The target is a type II toxin-antitoxin system VapC family toxin from Arthrobacter.

Target sequence: MIYVDTSALAKIIVPERESEQLRRFFGTTENDRLATSHLTVVELHRTALRHPQVALTQTIASVLSHLNTTAMTQEIVNRAAALKPAALRALDAIHVATALEIRADLLVTYDRRMVEACQANNLEVVSPGAS

Starting antibody Fv, numbered sequentially along each chain: VH: EVQLQQSGPELVQPGASVKISCKTSGYNIIFTVMHWVKQSHGKSLEWIGGIFPVPDITSYKQSFKDKATLTVDKSSSTAYMELNSLTSEDSAVYYCATDLSLYWGQGTLVTVSA VL: DILLTQSPAILSVSPGERVSFSCRASQSISDYLHWFQQRINGSPRLLIEYASESISGIPSRFSGSGSGTDFTLTINSVESEDIADYYCQQNYQEPFTFGSGTKLEIK

Predicted starting complex, target first:
Amino acid sequence: MIYVDTSALAKIIVPERESEQLRRFFGTTENDRLATSHLTVVELHRTALRHPQVALTQTIASVLSHLNTTAMTQEIVNRAAALKPAALRALDAIHVATALEIRADLLVTYDRRMVEACQANNLEVVSPGAS
Amino acid sequence: EVQLQQSGPELVQPGASVKISCKTSGYNIIFTVMHWVKQSHGKSLEWIGGIFPVPDITSYKQSFKDKATLTVDKSSSTAYMELNSLTSEDSAVYYCATDLSLYWGQGTLVTVSA
Amino acid sequence: DILLTQSPAILSVSPGERVSFSCRASQSISDYLHWFQQRINGSPRLLIEYASESISGIPSRFSGSGSGTDFTLTINSVESEDIADYYCQQNYQEPFTFGSGTKLEIK
Repeated sequence: MIYVDTSALAKIIVPERESEQLRRFFGTTENDRLATSHLTVVELHRTALRHPQVALTQTIASVLSHLNTTAMTQEIVNRAAALKPAALRALDAIHVATALEIRADLLVTYDRRMVEACQANNLEVVSPGAS
Repeated sequence: EVQLQQSGPELVQPGASVKISCKTSGYNIIFTVMHWVKQSHGKSLEWIGGIFPVPDITSYKQSFKDKATLTVDKSSSTAYMELNSLTSEDSAVYYCATDLSLYWGQGTLVTVSA
Repeated sequence: DILLTQSPAILSVSPGERVSFSCRASQSISDYLHWFQQRINGSPRLLIEYASESISGIPSRFSGSGSGTDFTLTINSVESEDIADYYCQQNYQEPFTFGSGTKLEIK
């Protein structure tokens, strides 16, 4: 099970250089299930408002239809509230808590704070194509 | 092991259409791009277009926009290229290639007979 | 369209020699230049991506360099199995384009 956060899914929707390496990574992980959070749905649509030149609503729906989207249950909220370190931002805590709750083997992100959060919580993390 | 297996050679008459298949195995094409490339005898490679199954985008070189139609059947992991209104200038080997063309099909020879 | 000009059209060398293939773009393409090998009756094979980045499974004698408009593929010590056509390709801007190729021959 591979958890994919909003920053990684945004690269599938709006192509950047890392998008090609990310797509290669997904291609080579054919048998792994991809998962994310209902929070990601909100974050992606908020990101899309800043890119008016692309028909992003249908694009987002297409992308999300190929992932398992996890509801923000009370158990996830409780875990997120207790995650270390104390400086961890609330939205990052929800992503990490969701990944831990579904027992993801690794998390894919391009956000440095998310990388630090995963490391602090012993969750394997990758950013394909990033230095 | 990643494999792109294309359909076999086609011998067709002018004005006909042909549909070439490219079946993938060992690689998840859902989040990647499938490119199609033409190689005429004694000539270089020419990009026809590409298709992203997700987020469902297709791009064509302008000269192929009315000649080629790219589709993907996500459930079978098979990409297709249909060429219409064939002429002798369409006689070539056609390749599918995925990602940054890291993986290539074996090619499909299309011969348009007079 | 971005024109890729490859030179020379034919390279003829002896085994063990160092050879270089040139590719020039009609405008800057940053490092979005990729090198392919095509043996007779074979499919193209990716050798180098992004001007200089190696591909797993490609012999280390192959290397690439360049940025902007001028790019070079180098084979440090040519082997007989390297007889092939070599193409550069850009994906900086659609339509993606290939060079006309350089044929490598072994004396």

All structures and binding outcomes here are computed predictions, not experimental measurements.

Trial 1 makes light-chain E53I in CDR-L2, which is predicted to improve binding and becomes the template, the design that later mutations build on. The starting antibody cannot be placed reliably on the target, whereas this one can. Ile53 makes no lasting contact, however, so the contacts leave the gain unexplained.

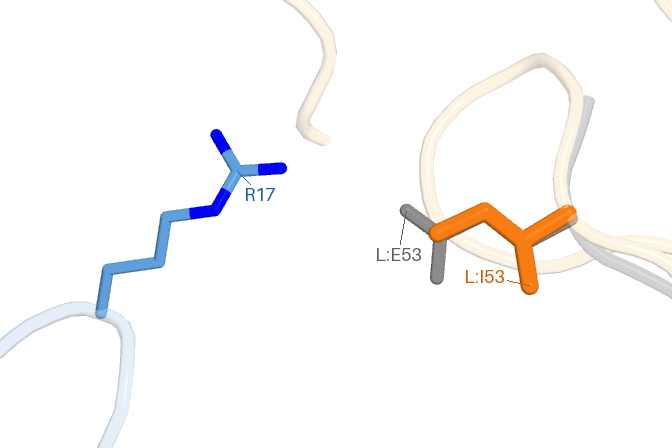
Light-chain E53I with target Arg17, showing the old side chain in gray, the new in orange and the target in blue. The close-ups each come from a single predicted structure, whose polar contacts are dashed; the text counts only contacts that most of the models share.

In trial 2, heavy-chain Y27L/L102R comes out behind in the prediction. In the template, Tyr27 of CDR-H1 rests on target Gly27 and Thr28, and Leu102 of CDR-H3 on target Arg24. The mutant has no reliable placement. Losing the ring or bringing two arginines together could be responsible.

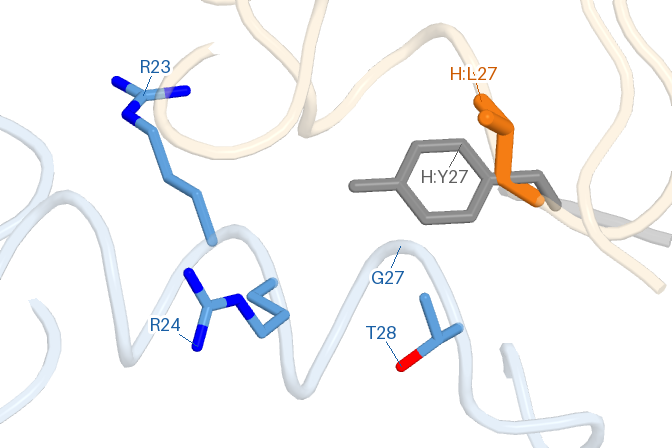
Heavy-chain Y27L with target Arg23, Arg24, Gly27 and Thr28.

Trial 3 pairs heavy-chain Y27F with light-chain D31Y, and predicted affinity is far lower. The binder gives up the Tyr27 hydroxyl and the salt bridge from CDR-L1 Asp31 to target Arg17. No dependable complex emerges, and the two effects cannot be separated.

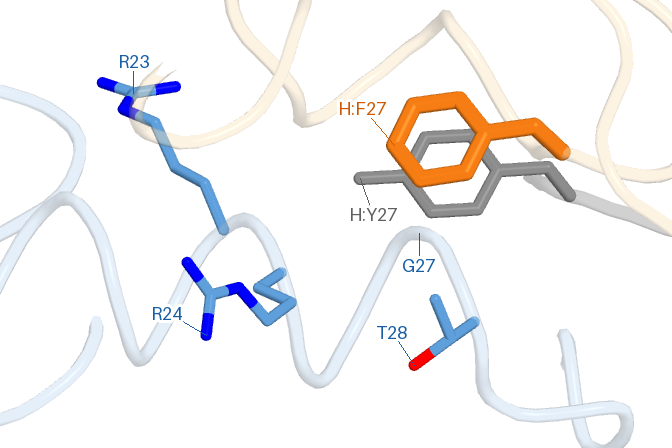
Heavy-chain Y27F with target Arg23, Arg24, Gly27 and Thr28.

Trial 4, heavy-chain Y27F/N28D with light-chain Y32F, is predicted to bind far more weakly. The template's heavy-chain Asn28 shares a backbone hydrogen bond with target Gly27, while light-chain Tyr32 only grazes target Arg17. The mutant's position is uncertain. Y27F is again a suspect, as is an aspartate near the target's acidic Glu30.

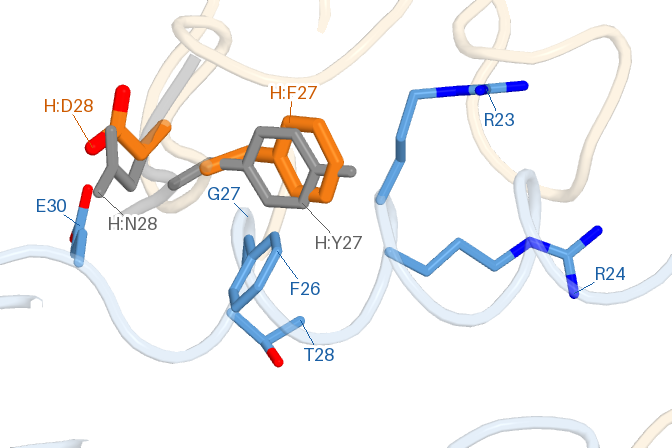
Heavy-chain Y27F/N28D with target Phe26, Gly27, Thr28 and Glu30.

With heavy-chain P55S/D99G in trial 5, predicted binding is improved, and both mutations are kept. Ser55 in CDR-H2 touches target Thr59 as proline did. In CDR-H3, Asp99 lay against target Arg23 but close to the like charge of Glu20, whereas Gly99 hydrogen-bonds through its backbone to target Arg24. Relief of repulsion is a plausible cause, though the backbone of heavy-chain Val54 also gains a bond to target Ser62.

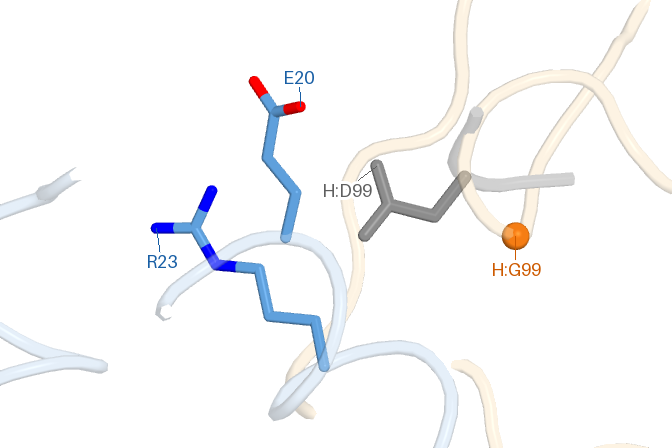
Heavy-chain D99G with target Glu20 and Arg23.

Trial 6, heavy-chain N28R/T32N, comes out ahead in the prediction and becomes the template. Arg28 loses asparagine's hydrogen bond to target Asn31, keeps those to Gly27 and Thr29, and reaches the target backbone at Phe26, Glu30 and Asp32. Where the binder's Thr32 only brushed target Arg23, Asn32 lies against it and bonds to its backbone. Either CDR-H1 mutation may help by offering donors to exposed carbonyls.

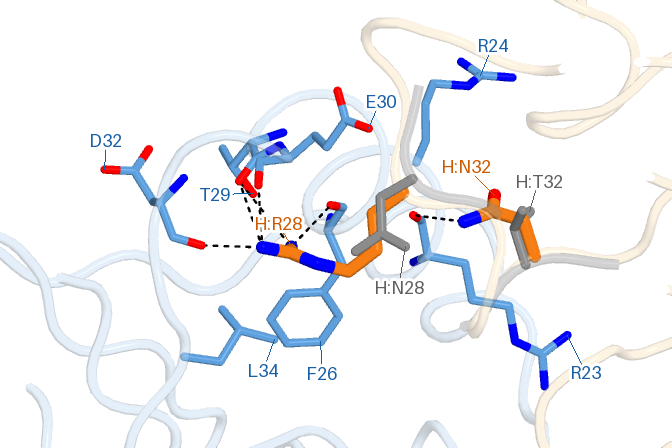
Heavy-chain N28R/T32N with target Arg23, Phe26, Thr29, Glu30 and Asp32.

Light-chain D31T/Y32R in trial 7 leaves predicted binding essentially unchanged, so the template stays. Thr31 loses the salt bridge to target Arg17, and Arg32 forms one with target Glu20. Light-chain Tyr50 also stops leaning on Arg17. The gain and losses may simply cancel.

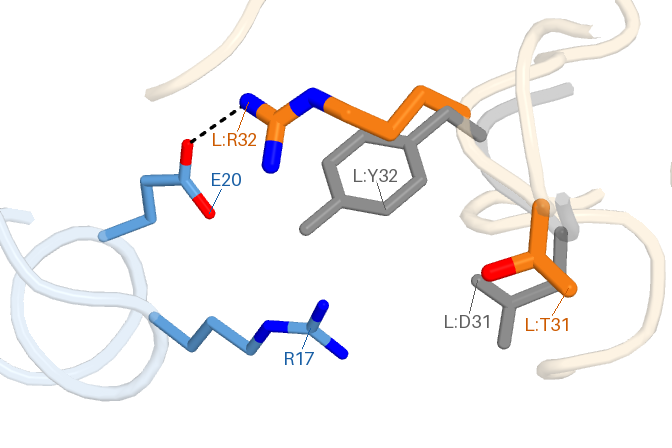
Light-chain D31T/Y32R with target Arg17 and Glu20.

Trial 8 combines heavy-chain V54F/L102I with light-chain D31E and is predicted to impair binding severely. The template's Val54 fits against target Ser62 and Val63, its Leu102 against Arg24, and its Asp31 pairs with Arg17. The mutant cannot be placed with confidence. A bulky ring at position 54 may disturb the fit, but nothing isolates it.

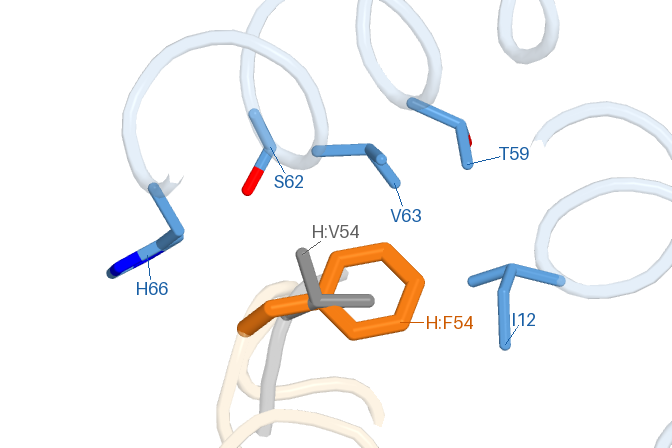
Heavy-chain V54F with target Ile12, Ser62, Val63 and His66.

Predicted affinity is higher in trial 9 with heavy-chain V33I/F52L, which is carried forward. Ile33 in CDR-H1 skims target Arg23, as valine did, and now Glu20 too. Leu52 in CDR-H2 retains little of phenylalanine's contact with Arg23, and light-chain Tyr50 loses a hydrogen bond to Glu20. These contacts do not account for the improvement.

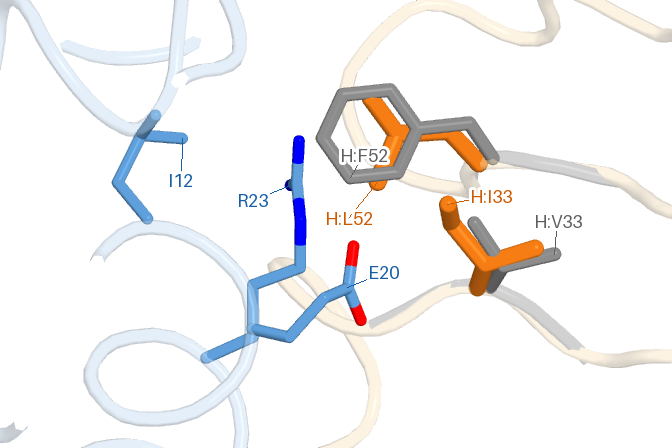
Heavy-chain V33I/F52L with target Ile12, Glu20 and Arg23.

Trial 10, heavy-chain L100G with light-chain S52T/I53E, is predicted to bind more tightly and becomes the template. Gly100 in CDR-H3 gives up most of leucine's contact with target Glu20, and light-chain position 52 stays off the target. The restored Glu53 now forms a salt bridge with target Arg17 and a hydrogen bond with Gln21. Removing the leucine may let the light chain settle closer. Given trial 1, the value of Glu53 probably depends on its surroundings.

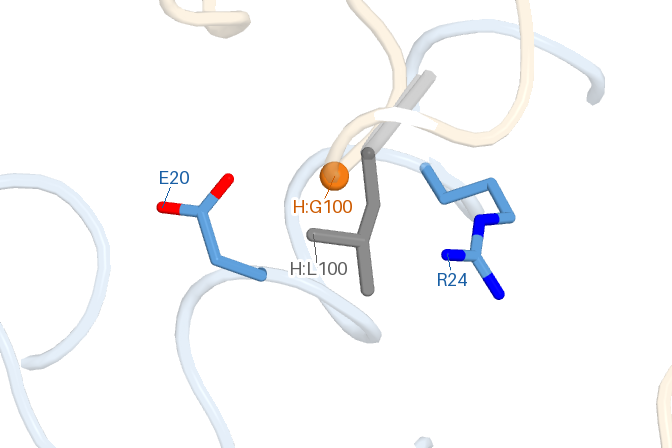
Heavy-chain L100G with target Glu20 and Arg24.

In trial 11, heavy-chain R28N with light-chain D31E comes out about level in the prediction and is not kept. Asn28 trades the salt bridge with target Asp32 for hydrogen bonds to target Thr29 and Asn31, preserving the backbone bond to Gly27. Light-chain Glu31 still pairs with target Arg17. Both replacements seem to do comparable work.

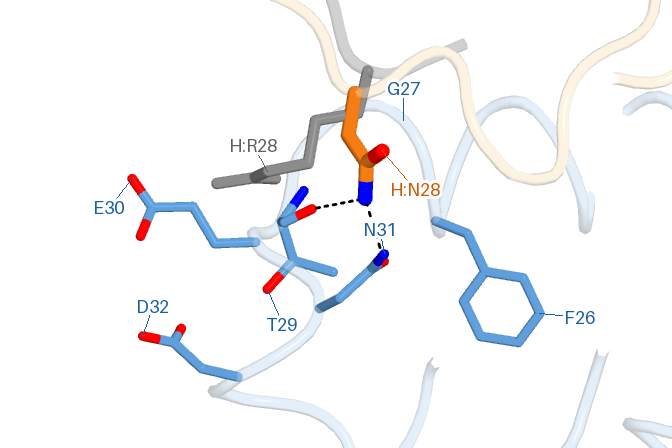
Heavy-chain R28N with target Gly27, Thr29, Asn31 and Asp32.

Trial 12 makes heavy-chain G99S/L102I and light-chain E53D, and predicted binding is reduced. Ser99 hydrogen-bonds to target Glu20 in place of glycine's backbone bond to Arg24, while Ile102 still meets Arg24. The shorter Asp53 loses both the salt bridge to target Arg17 and the bond to Gln21. Insufficient reach is a likely contributor, though the CDR-H3 mutations may share the cost.

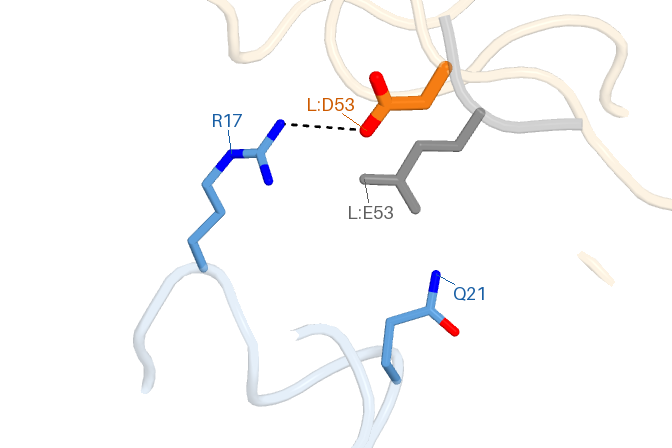
Light-chain E53D with target Arg17 and Gln21.

Heavy-chain V54F/S55L falls far behind in the prediction for trial 13. Both larger side chains reach target Ile12, and Phe54 also meets His66. Meanwhile heavy-chain Phe31 loses target Ile12, Val63 and its backbone bond to Arg23. The enlarged CDR-H2 appears to crowd Phe31 out of a hydrophobic patch it already fills.

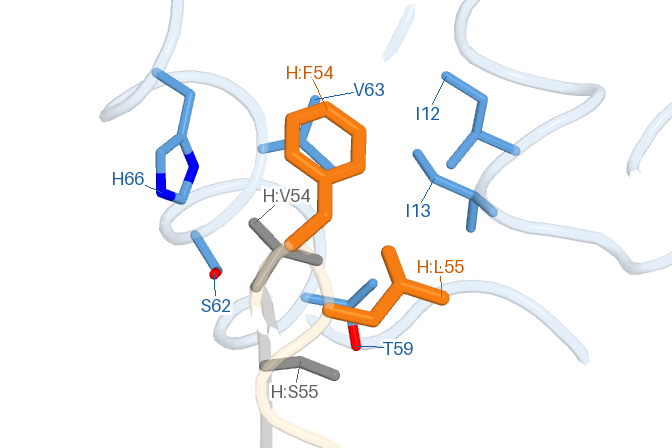
Heavy-chain V54F/S55L with target Ile12, Thr59, Val63 and His66.

Trial 14, heavy-chain R28A/P53V, is predicted to improve binding, and both mutations enter the template. Ala28 loses the salt bridge to target Asp32 but keeps the backbone bond to Gly27 and nestles against Glu30, suggesting that a long side chain is dispensable. Neither proline nor valine at position 53 holds a target contact, so any effect there may come through the shape of CDR-H2.

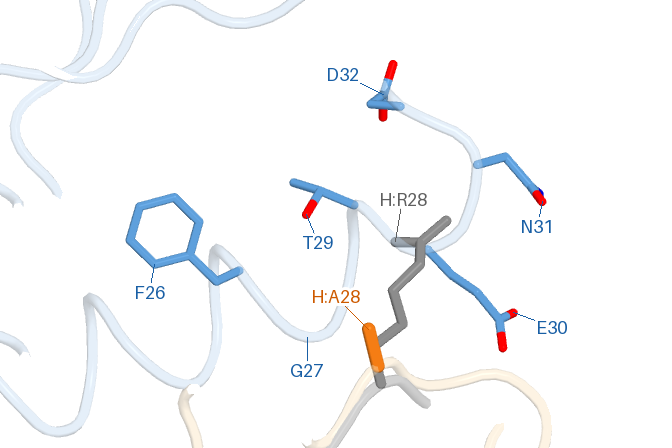
Heavy-chain R28A with target Gly27, Glu30 and Asp32.

For trial 15, heavy-chain F31Q with light-chain E53D, predicted affinity is far lower. Phe31 sits among target Ile12, Phe26, Val63 and His66. Of these, Gln31 retains only Phe26, although its backbone still bonds to Arg23. Asp53 keeps the salt bridge to target Arg17 this time but loses Gln21. Leaving the hydrophobic patch unfilled is probably the larger cost.

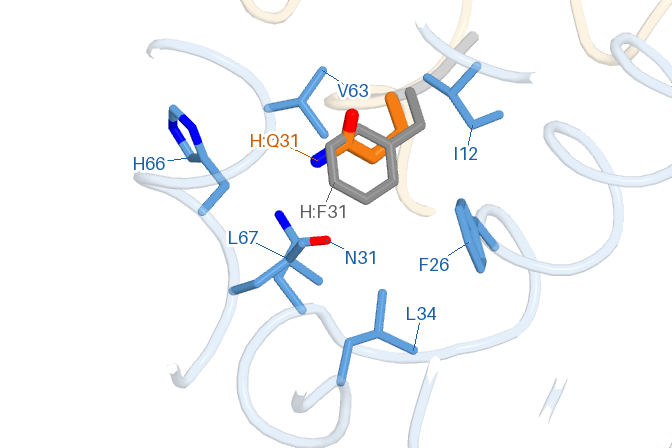
Heavy-chain F31Q with target Ile12, Phe26, Val63 and His66.

Trial 16 joins heavy-chain Y27H/F31Y to light-chain Y50L and is predicted to bind much more weakly. His27 keeps target Gly27 and adds Arg24. Tyr31 exchanges target His66 for Leu34, bringing a hydroxyl into largely nonpolar surroundings. Leu50 loses tyrosine's hydrogen bond to the target Arg17 backbone and its contact with Gln21, and light-chain Glu53 loses its bonds to both. The damage could come from either chain.

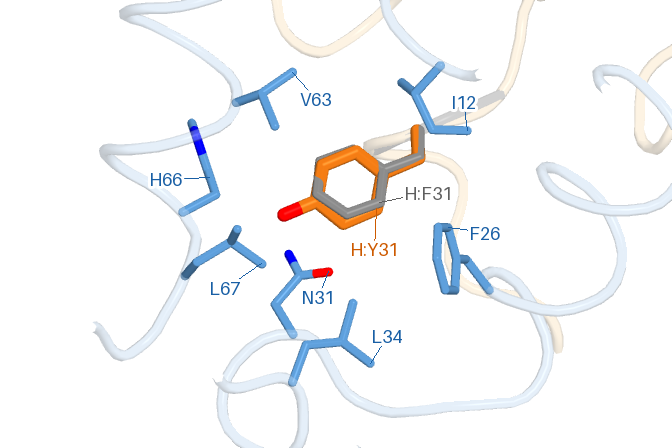
Heavy-chain F31Y with target Ile12, Phe26, Leu34, Val63 and His66.

In trial 17, heavy-chain F31W/N32E comes out behind in the prediction. Trp31 extends phenylalanine's contacts to target Leu34 and Leu67, but both mutated positions lose their hydrogen bonds to target Arg23. Unlike asparagine, a charged glutamate side chain cannot donate to a carbonyl. Light-chain contacts with target Arg17 and Gln21 also thin out, so the wider hydrophobic contact apparently fails to compensate.

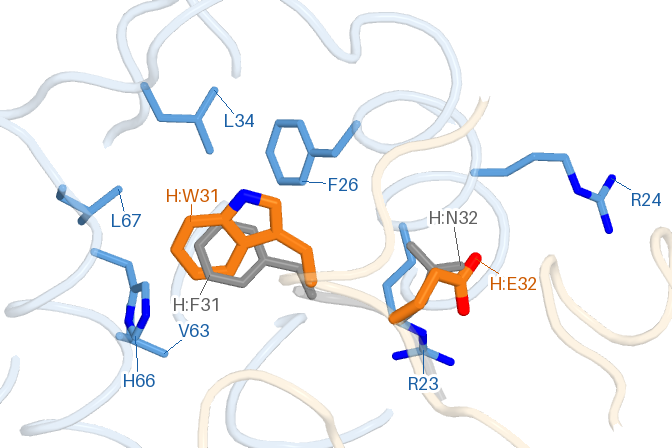
Heavy-chain F31W/N32E with target Arg23, Phe26, Leu34 and Leu67.

The best design is the template from trial 14, with a confidently modelled interface and far better predicted binding than the start. It carries heavy-chain N28A/T32N/V33I/F52L/P53V/P55S/D99G/L100G and light-chain S52T.

Final sequence: VH: EVQLQQSGPELVQPGASVKISCKTSGYAIIFNIMHWVKQSHGKSLEWIGGILVVSDITSYKQSFKDKATLTVDKSSSTAYMELNSLTSEDSAVYYCATGGSLYWGQGTLVTVSA VL: DILLTQSPAILSVSPGERVSFSCRASQSISDYLHWFQQRINGSPRLLIEYATESISGIPSRFSGSGSGTDFTLTINSVESEDIADYYCQQNYQEPFTFGSGTKLEIK

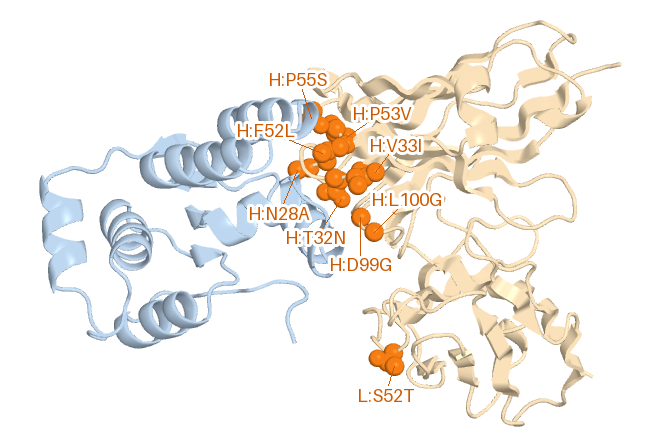
The final complex, with the target pale blue, the binder pale orange and side chains that differ from the start as orange spheres.

The predictions favor a phenylalanine at heavy-chain position 31, filling the patch formed by target Ile12, Phe26, Val63 and His66. Around it, they favor hydrogen bonds to the target backbone: from heavy-chain Asn32 to Arg23, and from the main chain of position 28, where alanine suffices, to Gly27. Also preferred in the heavy chain are Tyr27, compact residues at 54 and 55, glycines at 99 and 100, and Leu102 against target Arg24. In the light chain, they favor an acid at 31, along with Tyr50, Glu53 and framework Glu49, to meet the polar surface of target Arg17, Gln21 and Arg24.

The predictions argue against replacing heavy-chain Tyr27 or Phe31, adding bulk at heavy-chain 54 and 55, placing an acid beside target Glu20, and shortening light-chain Glu53. These preferences come from combined mutations, so the share of each position remains an inference.